The site on this YheU family protein from Geomonas posed a mixed chemical problem: acidic side chains lay among aromatic and aliphatic ones, across helices, loops and strands. An antibody Fv had to cover the greasy surfaces without leaving charges or backbone groups buried and unpaired.

Target sequence: MIRQLDETDDLEMVDVPYDRLNTETLRSVISEFVTRDWDEMGFYHYTLDEKTDQVMAQLKSGKAKLVFDPLTNSCNIIPVT

Starting Fv: VH: QVQLVESGPGLVQPSQSLSITCTVSGFSLTSNSVHWVRQSPGKGLEWLGVINELGIPDYNAAFISRLSITKDNSKSQVFFKMNSLQPNDTAVYYCDRSSPGIPAMDYWGQGTLVTVSA VL: DVLMTQSPLSLPVSLGDQASISCRSSQTILSSSGNIYLEWYLQKPGQSPKLLIYKVSNRFYGVPDRFSGSGSGTDFTLKISRVEAEDLGVYYCFQRNDLSSTFGGGTKLEIK

This is the structural model for those sequences.
């Protein structure tokens, strides 16, 4: 008997409202994201704090959103179209 | 088919600003970055800057005071603006793509020649 | 600022020859990620540059295996095991690190 195994492990990105996190936690999440993608995001002239501030501004303006990726068990920051 | 097409003014007077639009197709600006490179007989190839997936730019230090890169994701367009042009800014200007999977300039536009009058 | 010096400036060959192109940096190339972002591009007459090699030795899609990249520190090499007519043009190396992104001056591969 072919049983289709439980497909509830389909792991979609989960929106995380950035303003539900306290400031310290939010900055930590952003800093981890920035560190992970340092070279590939082209952040040549900025300190970690400056890069973190830039991403924070994108979240506050609604140009980016915070998501949780269950496949990698990490938070990502992706653009809003 | 991944494609990038630069559209610029061709001729610019000294001290004026240069604006070039890069129109992309076959990929999304929300998952790819776009770089700018120019090529001139006197200086060869020069990397000018990049705008990433989040809309955050970074610039070559030699150009940072006069260069601005922005984009409109919904129009699939990247905008290059450089102020205070001089004759030695005469070059072919390229936009090109990079992605996290292959972090290199893998697809280039055909380039647009910009001539700054002597 | 990292200076990239290519040699030779011009490399005349016969078809079927092996070719070797050198790219040297003024300082060790290493990013904060631990990667070496050293790339090779080919520009044929009247065309835009095309990516051949990224991260020192990885061939881009569609690039024949007669192309190979190698090197570390400050010395990098592109080799073409058997030159074909479609390989003629100008080869550029390119580096990027945390502070700068720099092209070499180019090497013209041409028929003797």
């Amino acid at each position: 008997m072919i049983r289709q195994l439980d497909e509830t492990d389909d792991l979609e990105m989960v929106d995380v409202p950035y303003d539900r996190l306290n400031t310290e936690t939010l900055r930590s999440v952003i800093s981890e994201f920035v560190t992970r993608d340092w070279d590939e995001m082209g952040f040549y002239h900025y300190t970690l704090d400056e890069k973190t501030d830039q991403v924070m501004a994108q979240l506050k303006s609604g140009k980016a959103k915070l998501v949780f990726d269950p496949l990698t068990n990490s938070c990502n920051i992706i653009p809003v179209t | 088919q991944v494609q990038l097409v630069e559209s610029g003014p061709g001729l610019v007077q000294p001290s004026q600003s240069l604006s070039i639009t890069c129109t992309v197709s076959g990929f999304s600006l929300t998952s790819n970055s776009v770089h700018w490179v120019r090529q001139s007989p006197g200086k060869g190839l020069e990397w000018l800057g990049v705008i990433n997936e989040l809309g955050i730019p970074d610039y070559n230090a030699a150009f940072i005071s006069r260069l601005s890169i922005t984009k409109d994701n919904s129009k699939s367009q990247v905008f290059f603006k450089m102020n205070s042009l001089q004759p030695n800014d005469t070059a072919v200007y390229y936009c090109d793509r990079s992605s996290p999977g292959i972090p290199a300039m893998d697809y280039w536009g055909q380039g647009t020649l910009v001539t700054v009058s002597a | 600022d990292v200076l990239m010096t290519q040699s030779p400036l011009s490399l005349p060959v016969s078809l079927g020859d092996q070719a070797s192109i050198s790219c040297r940096s003024s300082q060790t190339i290493l990013s904060s990620s631990g990667n070496i972002y050293l790339e090779w591009y080919l520009q044929k007459p009247g065309q835009s540059p095309k990516l051949l090699i990224y991260k020192v030795s990885n061939r881009f899609y569609g690039v024949p295996d007669r192309f190979s990249g190698s090197g570390s520190g400050t010395d990098f090499t592109l080799k073409i095991s058997r030159v074909e007519a479609e390989d003629l043009g100008v080869y550029y190396c390119f580096q990027r690190n945390d502070l700068s992104s720099t092209f070499g001056g180019g090497t013209k591969l041409e028929i003797k």

All structures were computed, and each mutation's effect was inferred from those models rather than measured. Numbering runs sequentially along each chain; residues marked VH or VL belong to the antibody, and all others to the target. Each candidate was built on, and compared with, the best design so far, called the parent.

## Candidate 1

VH D58Q was paired with VL D98N. VH Asp58 had hydrogen-bonded to the backbone of Tyr44 and His45 and rested against Tyr44 and Tyr46, while VL Asp98 sat near the like-charged Asp39. The candidate was predicted to bind more loosely than the parent. No reliable pose emerged. Losing a carboxylate suited to backbone NH groups may have outweighed any relief of repulsion.

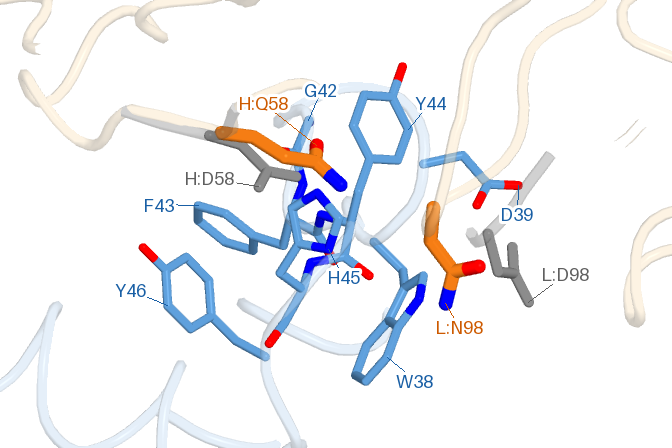
VH D58Q and VL D98N overlaid on the parent's pose near Asp39, Tyr44 and His45, with old side chains gray, new ones orange and target residues blue. Each close-up shows one of several predicted models, with close polar atoms joined by dashes; the text counts only contacts that most of the models share.

## Candidate 2

VH I56T, D58G and P100V came with VL S31R. VH Ile56 had contacted Phe43, Gln54, Val55 and Gln58, and VH Asp58 the Tyr44 loop. VH Pro100 had grazed Glu40, and VL Ser31 had hydrogen-bonded to Asp39. With these in place, predicted engagement was worse. The pose was uncertain, and with several contacts altered together, no one mutation could be blamed.

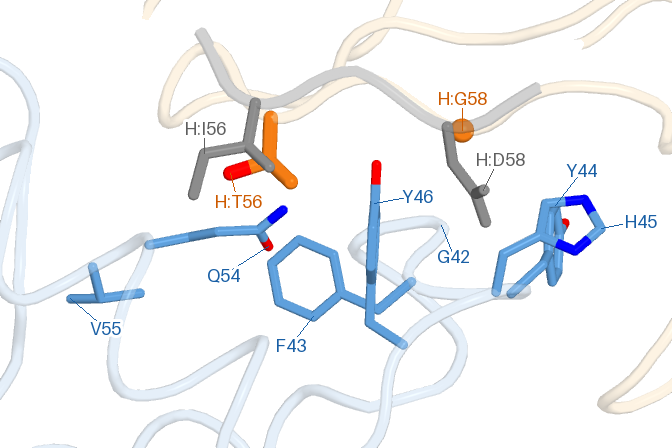
VH D58G and I56T overlaid on the parent's pose near Phe43, Tyr44 and Val55.

## Candidate 3

VH D58F replaced the aspartate at the Tyr44 loop, and VL R96H replaced an arginine bonded to the Asp39 backbone. Bearing both, the Fv was expected to bind less strongly, and it could not be placed with confidence. Phenylalanine cannot supply aspartate's hydrogen bonds, and histidine may have been too short to stand in for arginine.

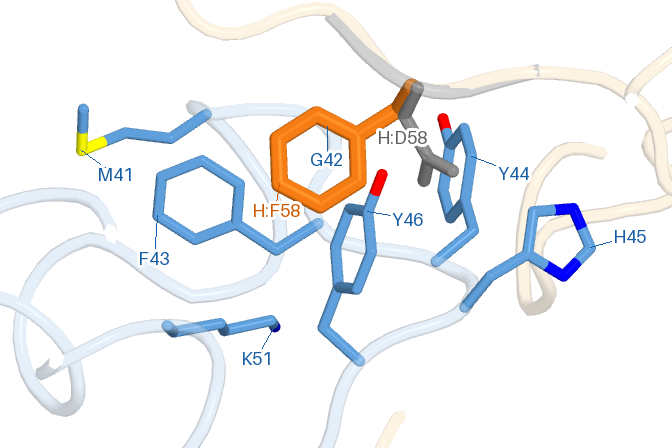
VH D58F overlaid on the parent's pose near Tyr44, His45 and Tyr46.

## Candidate 4

VH D58E lengthened the same aspartate, while VL S101A altered a serine that brushed Tyr44. Modelled binding was looser, with no dependable pose. Glutamate kept the charge, suggesting that reach mattered too, although the lost serine hydroxyl could also have been responsible.

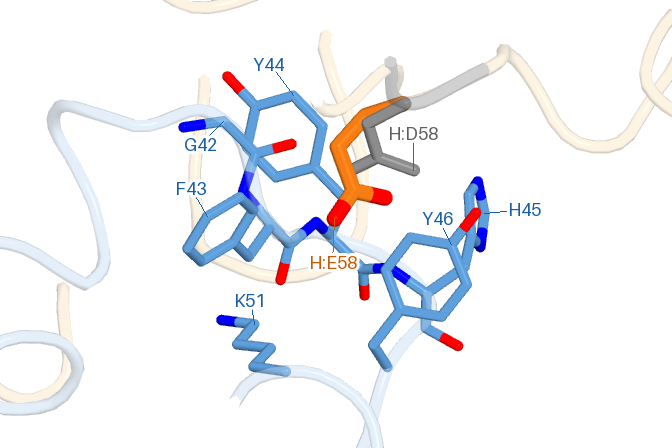
VH D58E overlaid on the parent's pose near Tyr44, His45 and Tyr46.

## Candidate 5

VH E53T and L54R changed neighbors in CDR-H2. VH Glu53 had only grazed Pro79, but VH Leu54 had nestled against Phe33, Met41, Ile77, Ile78 and Pro79, its backbone bonded to Gln58. With this pair in place, the target was predicted to be engaged less well. The placement was unresolved; a charged arginine probably suited that hydrophobic patch poorly.

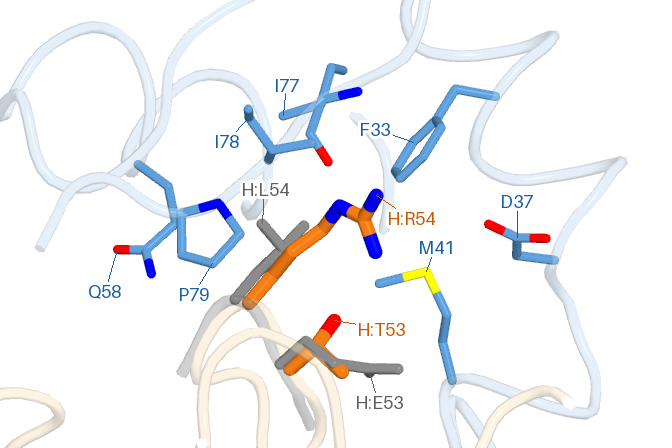
VH L54R and E53T overlaid on the parent's pose near Phe33, Ile77 and Pro79.

## Candidate 6

VH L54Y put a ring in place of that leucine, and VH T30M replaced a threonine lying against Pro79 and Thr81. Bearing these, the Fv was computed to bind less strongly. No trustworthy pose was found, though both larger side chains might have crowded the surface around Pro79.

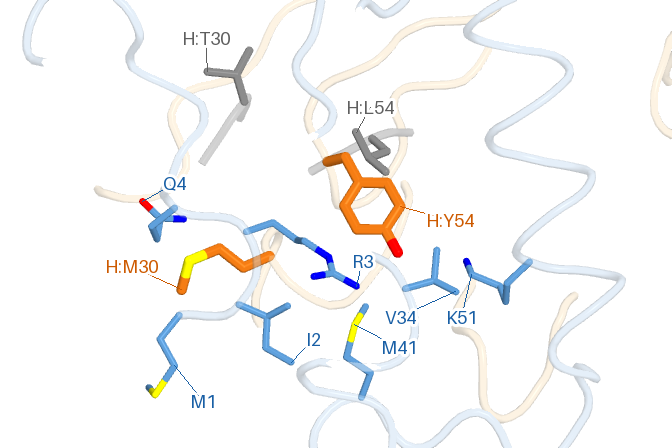
VH L54Y and T30M, shown with target residues including Ile2, Val34 and Met41.

## Candidate 7

VH E53Y and VL N97S changed two residues on the fringe, which had lightly touched Pro79 and Tyr44, respectively. The candidate was predicted to bind far more tightly and became the parent. VH Tyr53 hydrogen-bonded to Asp37 and lay against Glu40, VL Ser97 skimmed His45, and VL Ser32 gained contact with Trp38. Exchanging a negative charge for a hydrogen-bond donor beside two acids was a plausible cause, though neither mutation was tested alone.

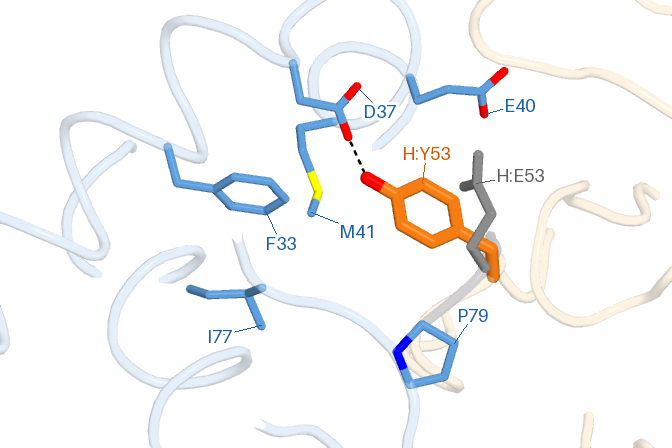
VH E53Y near Asp37, Glu40 and Pro79.

## Candidate 8

VH L54F enlarged the leucine resting on Ile77, Ile78 and Pro79, and VH S98N replaced a serine bonded to Glu40. With both in place, modelled engagement was worse. VH Phe54 reached Phe33, Trp38 and Ala64, and VH Asn98 bonded to the Glu40 backbone, but the pose shifted. VH Thr30 lost Pro79, while VH Ser33 and VH Tyr53 lost Glu40. The ring may have found room only by displacing its neighbors.

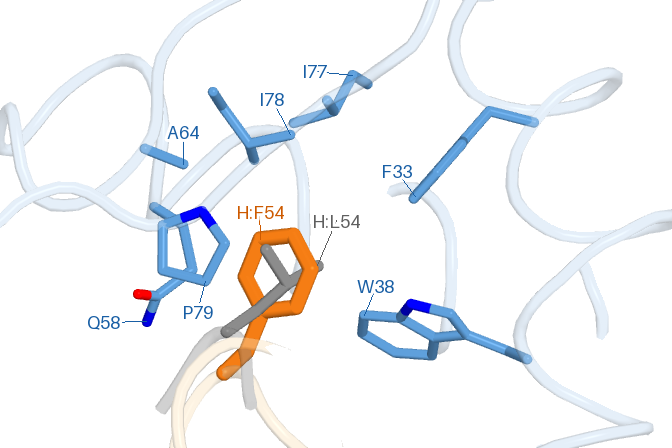
VH L54F near Phe33, Trp38, Ile77 and Pro79.

## Candidate 9

VH Y53F and G55H accompanied VL N35Y and S97W. VH Tyr53 and VL Asn35 had hydrogen-bonded to Asp37 and Asp39, respectively; VH Gly55 had skimmed Gln58, and VL Ser97 His45. Bearing all four, the Fv was predicted to bind much less strongly. No credible pose remained. Removing the tyrosine hydroxyl and adding three bulky rings could each have contributed.

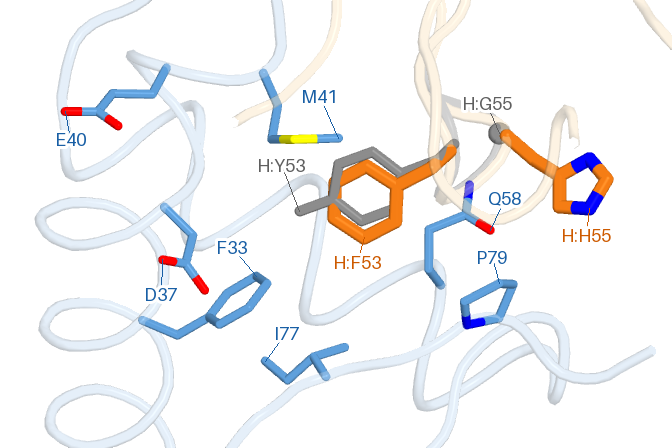
VH Y53F and G55H near Asp37, Glu40 and Gln58.

## Candidate 10

VL N35E replaced the asparagine bonded to Asp39, and VL S97M the serine grazing His45. Computed binding was looser than the parent's. VL Glu35 hardly met Asp39, and VL Met97 only brushed Gly42 and Tyr44, although VL Leu99 gained contact with His45. Turning a donor into a like charge beside Asp39 was the likeliest cost.

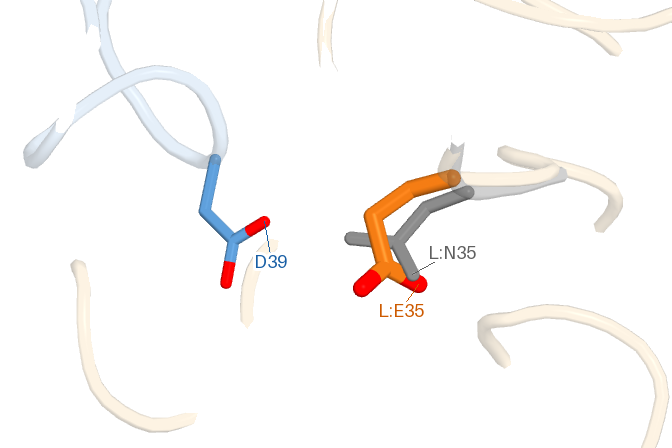
VL N35E beside Asp39.

## Candidate 11

VH D58F came with VL S33F, R96Y and S97Y. VH Asp58 had held the loop from Tyr44 to Tyr46, VL Ser33 had touched Trp38, VL Arg96 the Asp39 backbone and Phe43, and VL Ser97 just the edge of His45. With these in place, predicted engagement was far worse. The Fv adopted a different pose, with VH Phe58 on Thr25, Val29, Phe68 and Cys75, and VL Phe33 on Leu11. Four aromatics apparently could not replace the original polar contacts.

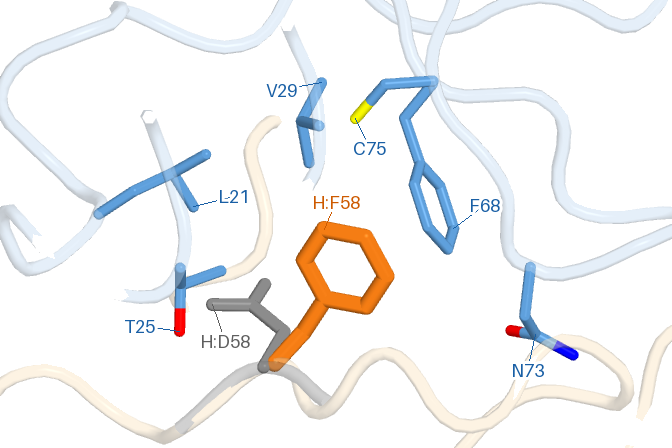
VH D58F near Thr25, Val29 and Phe68, with the parent overlaid on the new pose.

## Candidate 12

VH N52I replaced an asparagine against Tyr44, and VH I56V shortened the isoleucine on Gln54, Val55 and Gln58. Bearing these, the Fv was expected to bind much less strongly. VH Ile52 met Met41 and Phe43, VH Val56 fell short of Val55, and VL Asn35 lost its bond to Asp39. These modest contact changes did not fully explain so large a drop.

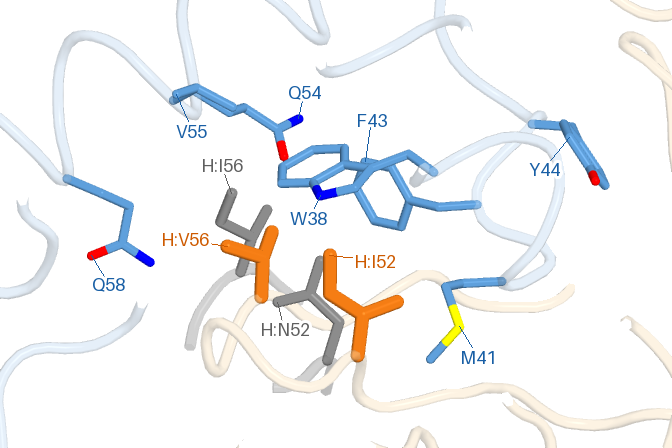
VH I56V and N52I near Met41, Phe43 and Val55.

## Candidate 13

VH P100R and G101F joined VL Y37H and R96K. VH Pro100 had rested on Glu40, while VH Gly101 had no stable partner. VL Tyr37 had touched Trp38 and bonded to Asp39, and VL Arg96 had contacted the Asp39 backbone and Phe43. The candidate was predicted to bind more tightly and became the parent. VH Arg100 lay against Glu40, VL His37 kept a bond to Asp39, and VL Ser31 gained one; VH Phe101 and VL Lys96 made no lasting contact. Added positive charge near the acids may have helped, but the four effects were inseparable.

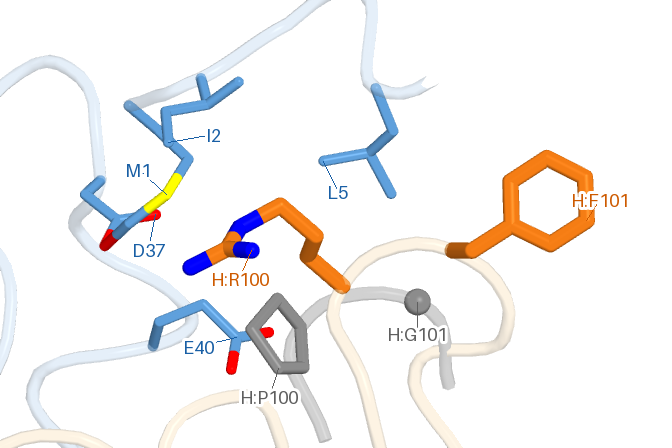
VH P100R and G101F near Ile2, Asp37 and Glu40.

## Candidate 14

VH N52Y replaced an asparagine now bonded to the Glu40 backbone, and VL S97G removed a side chain brushing Tyr44. With both in place, the target was modelled as less well engaged. VH Tyr52 lay against Met41 and bonded to its backbone, but VH Asp58 lost Gly42 and VL Ser31 lost Asp39. Other contacts appeared, so the cause was unclear, though the compact asparagine may have fitted better.

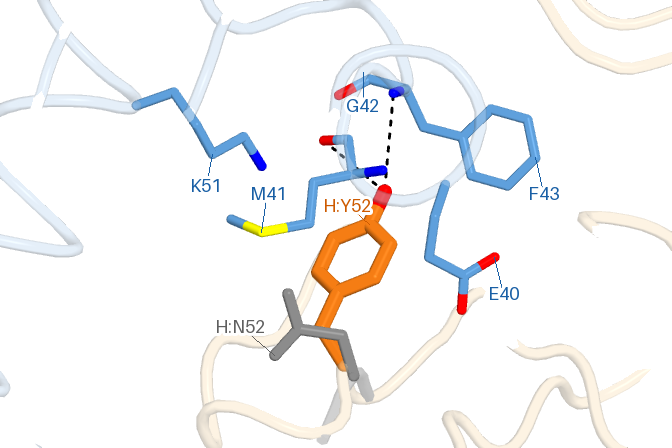
VH N52Y near Glu40, Met41 and Phe43.

## Candidate 15

VH S99K replaced a serine grazing Glu40, and VH F101G restored glycine where phenylalanine had found no steady partner. Bearing these, the Fv was predicted to bind more strongly, and it became the parent. VH Gly101 made a backbone hydrogen bond to Glu40, while VH Lys99 only skimmed that residue. Glycine may have let the loop approach, and lysine may have added attraction at a distance.

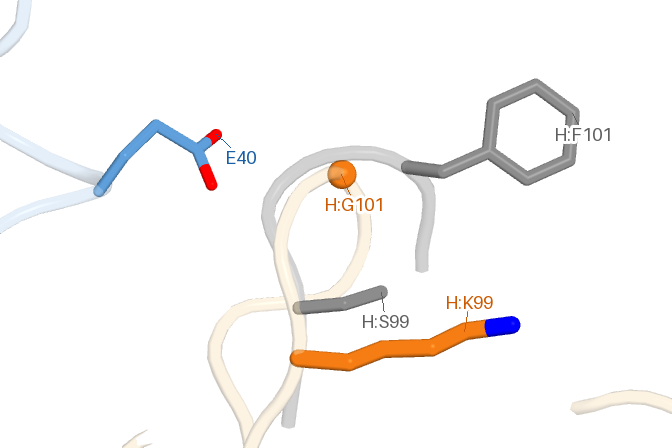
VH F101G and S99K beside Glu40.

## Candidate 16

VH K99S and R100P, with VL K96R and S97N, restored four starting residues. In the parent, VH Arg100 had formed a salt bridge with Asp37 and touched Ile2 and Glu40, which VH Lys99 grazed. VL Lys96 had rested on Tyr44, and VL Ser97 had brushed Tyr44 and His45. Predicted binding was looser. VL Arg96 regained the Asp39 backbone and Phe43, but VH Pro100 could not form the salt bridge, and VH Gly101 lost its bond to Glu40. This was consistent with a preference for a basic CDR-H3.

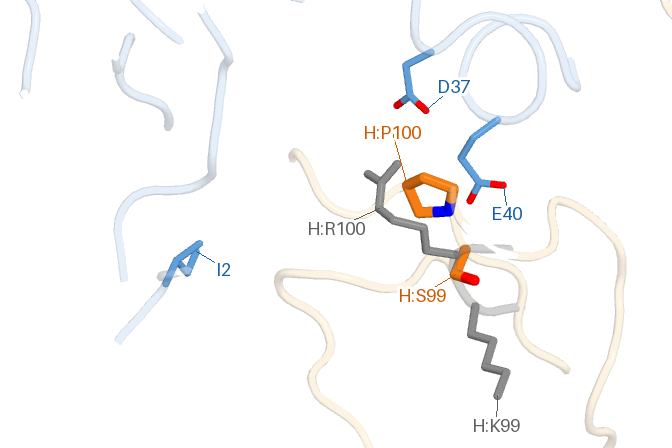
VH R100P and K99S near Ile2, Asp37 and Glu40.

## What the predictions favored

Candidate 15 was the best overall, with a confidently modelled interface and predicted binding far stronger than the starting Fv's. It carried VH E53Y, S99K and P100R, and VL Y37H, R96K and N97S.

Final Fv: VH: QVQLVESGPGLVQPSQSLSITCTVSGFSLTSNSVHWVRQSPGKGLEWLGVINYLGIPDYNAAFISRLSITKDNSKSQVFFKMNSLQPNDTAVYYCDRSKRGIPAMDYWGQGTLVTVSA VL: DVLMTQSPLSLPVSLGDQASISCRSSQTILSSSGNIHLEWYLQKPGQSPKLLIYKVSNRFYGVPDRFSGSGSGTDFTLKISRVEAEDLGVYYCFQKSDLSSTFGGGTKLEIK

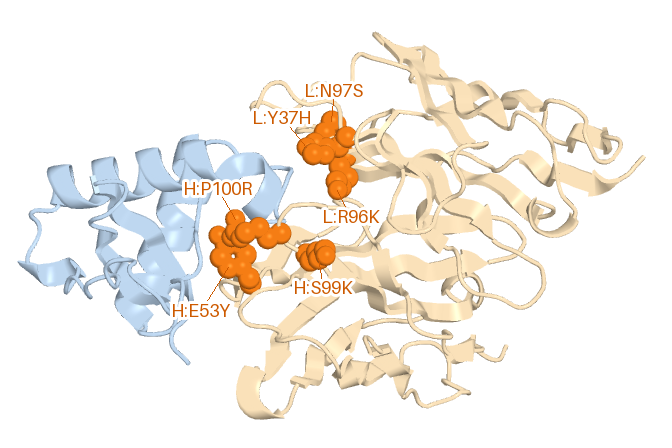
The final complex, with the target pale blue, the Fv pale orange and side chains differing from the start as orange spheres.

Mutations always came in groups, so preferences at single positions remained inferences. Around the acidic stretch, the predictions favored donors and positive charge: VH Tyr53 and VH Arg100 for Asp37, the VH Gly101 backbone for Glu40, and VL Ser33, VL Asn35 and VL His37 for Asp39.

On the hydrophobic surfaces they favored medium-sized aliphatic side chains, with VH Leu54 on Ile77, Ile78 and Pro79, and VH Ile56 on Phe43 and Val55. Along the loop they favored short polar ones, with VH Asn52 bonding to the Met41 backbone, and VH Asp58 and VL Ser101 to His45.

Every candidate that replaced VH Asn52, VH Leu54, VH Ile56 or VH Asp58 fared worse. The predictions also argued against placing acids opposite Asp37 or Asp39, putting charge or aromatic bulk at VH 54, and crowding the light-chain loops with large rings.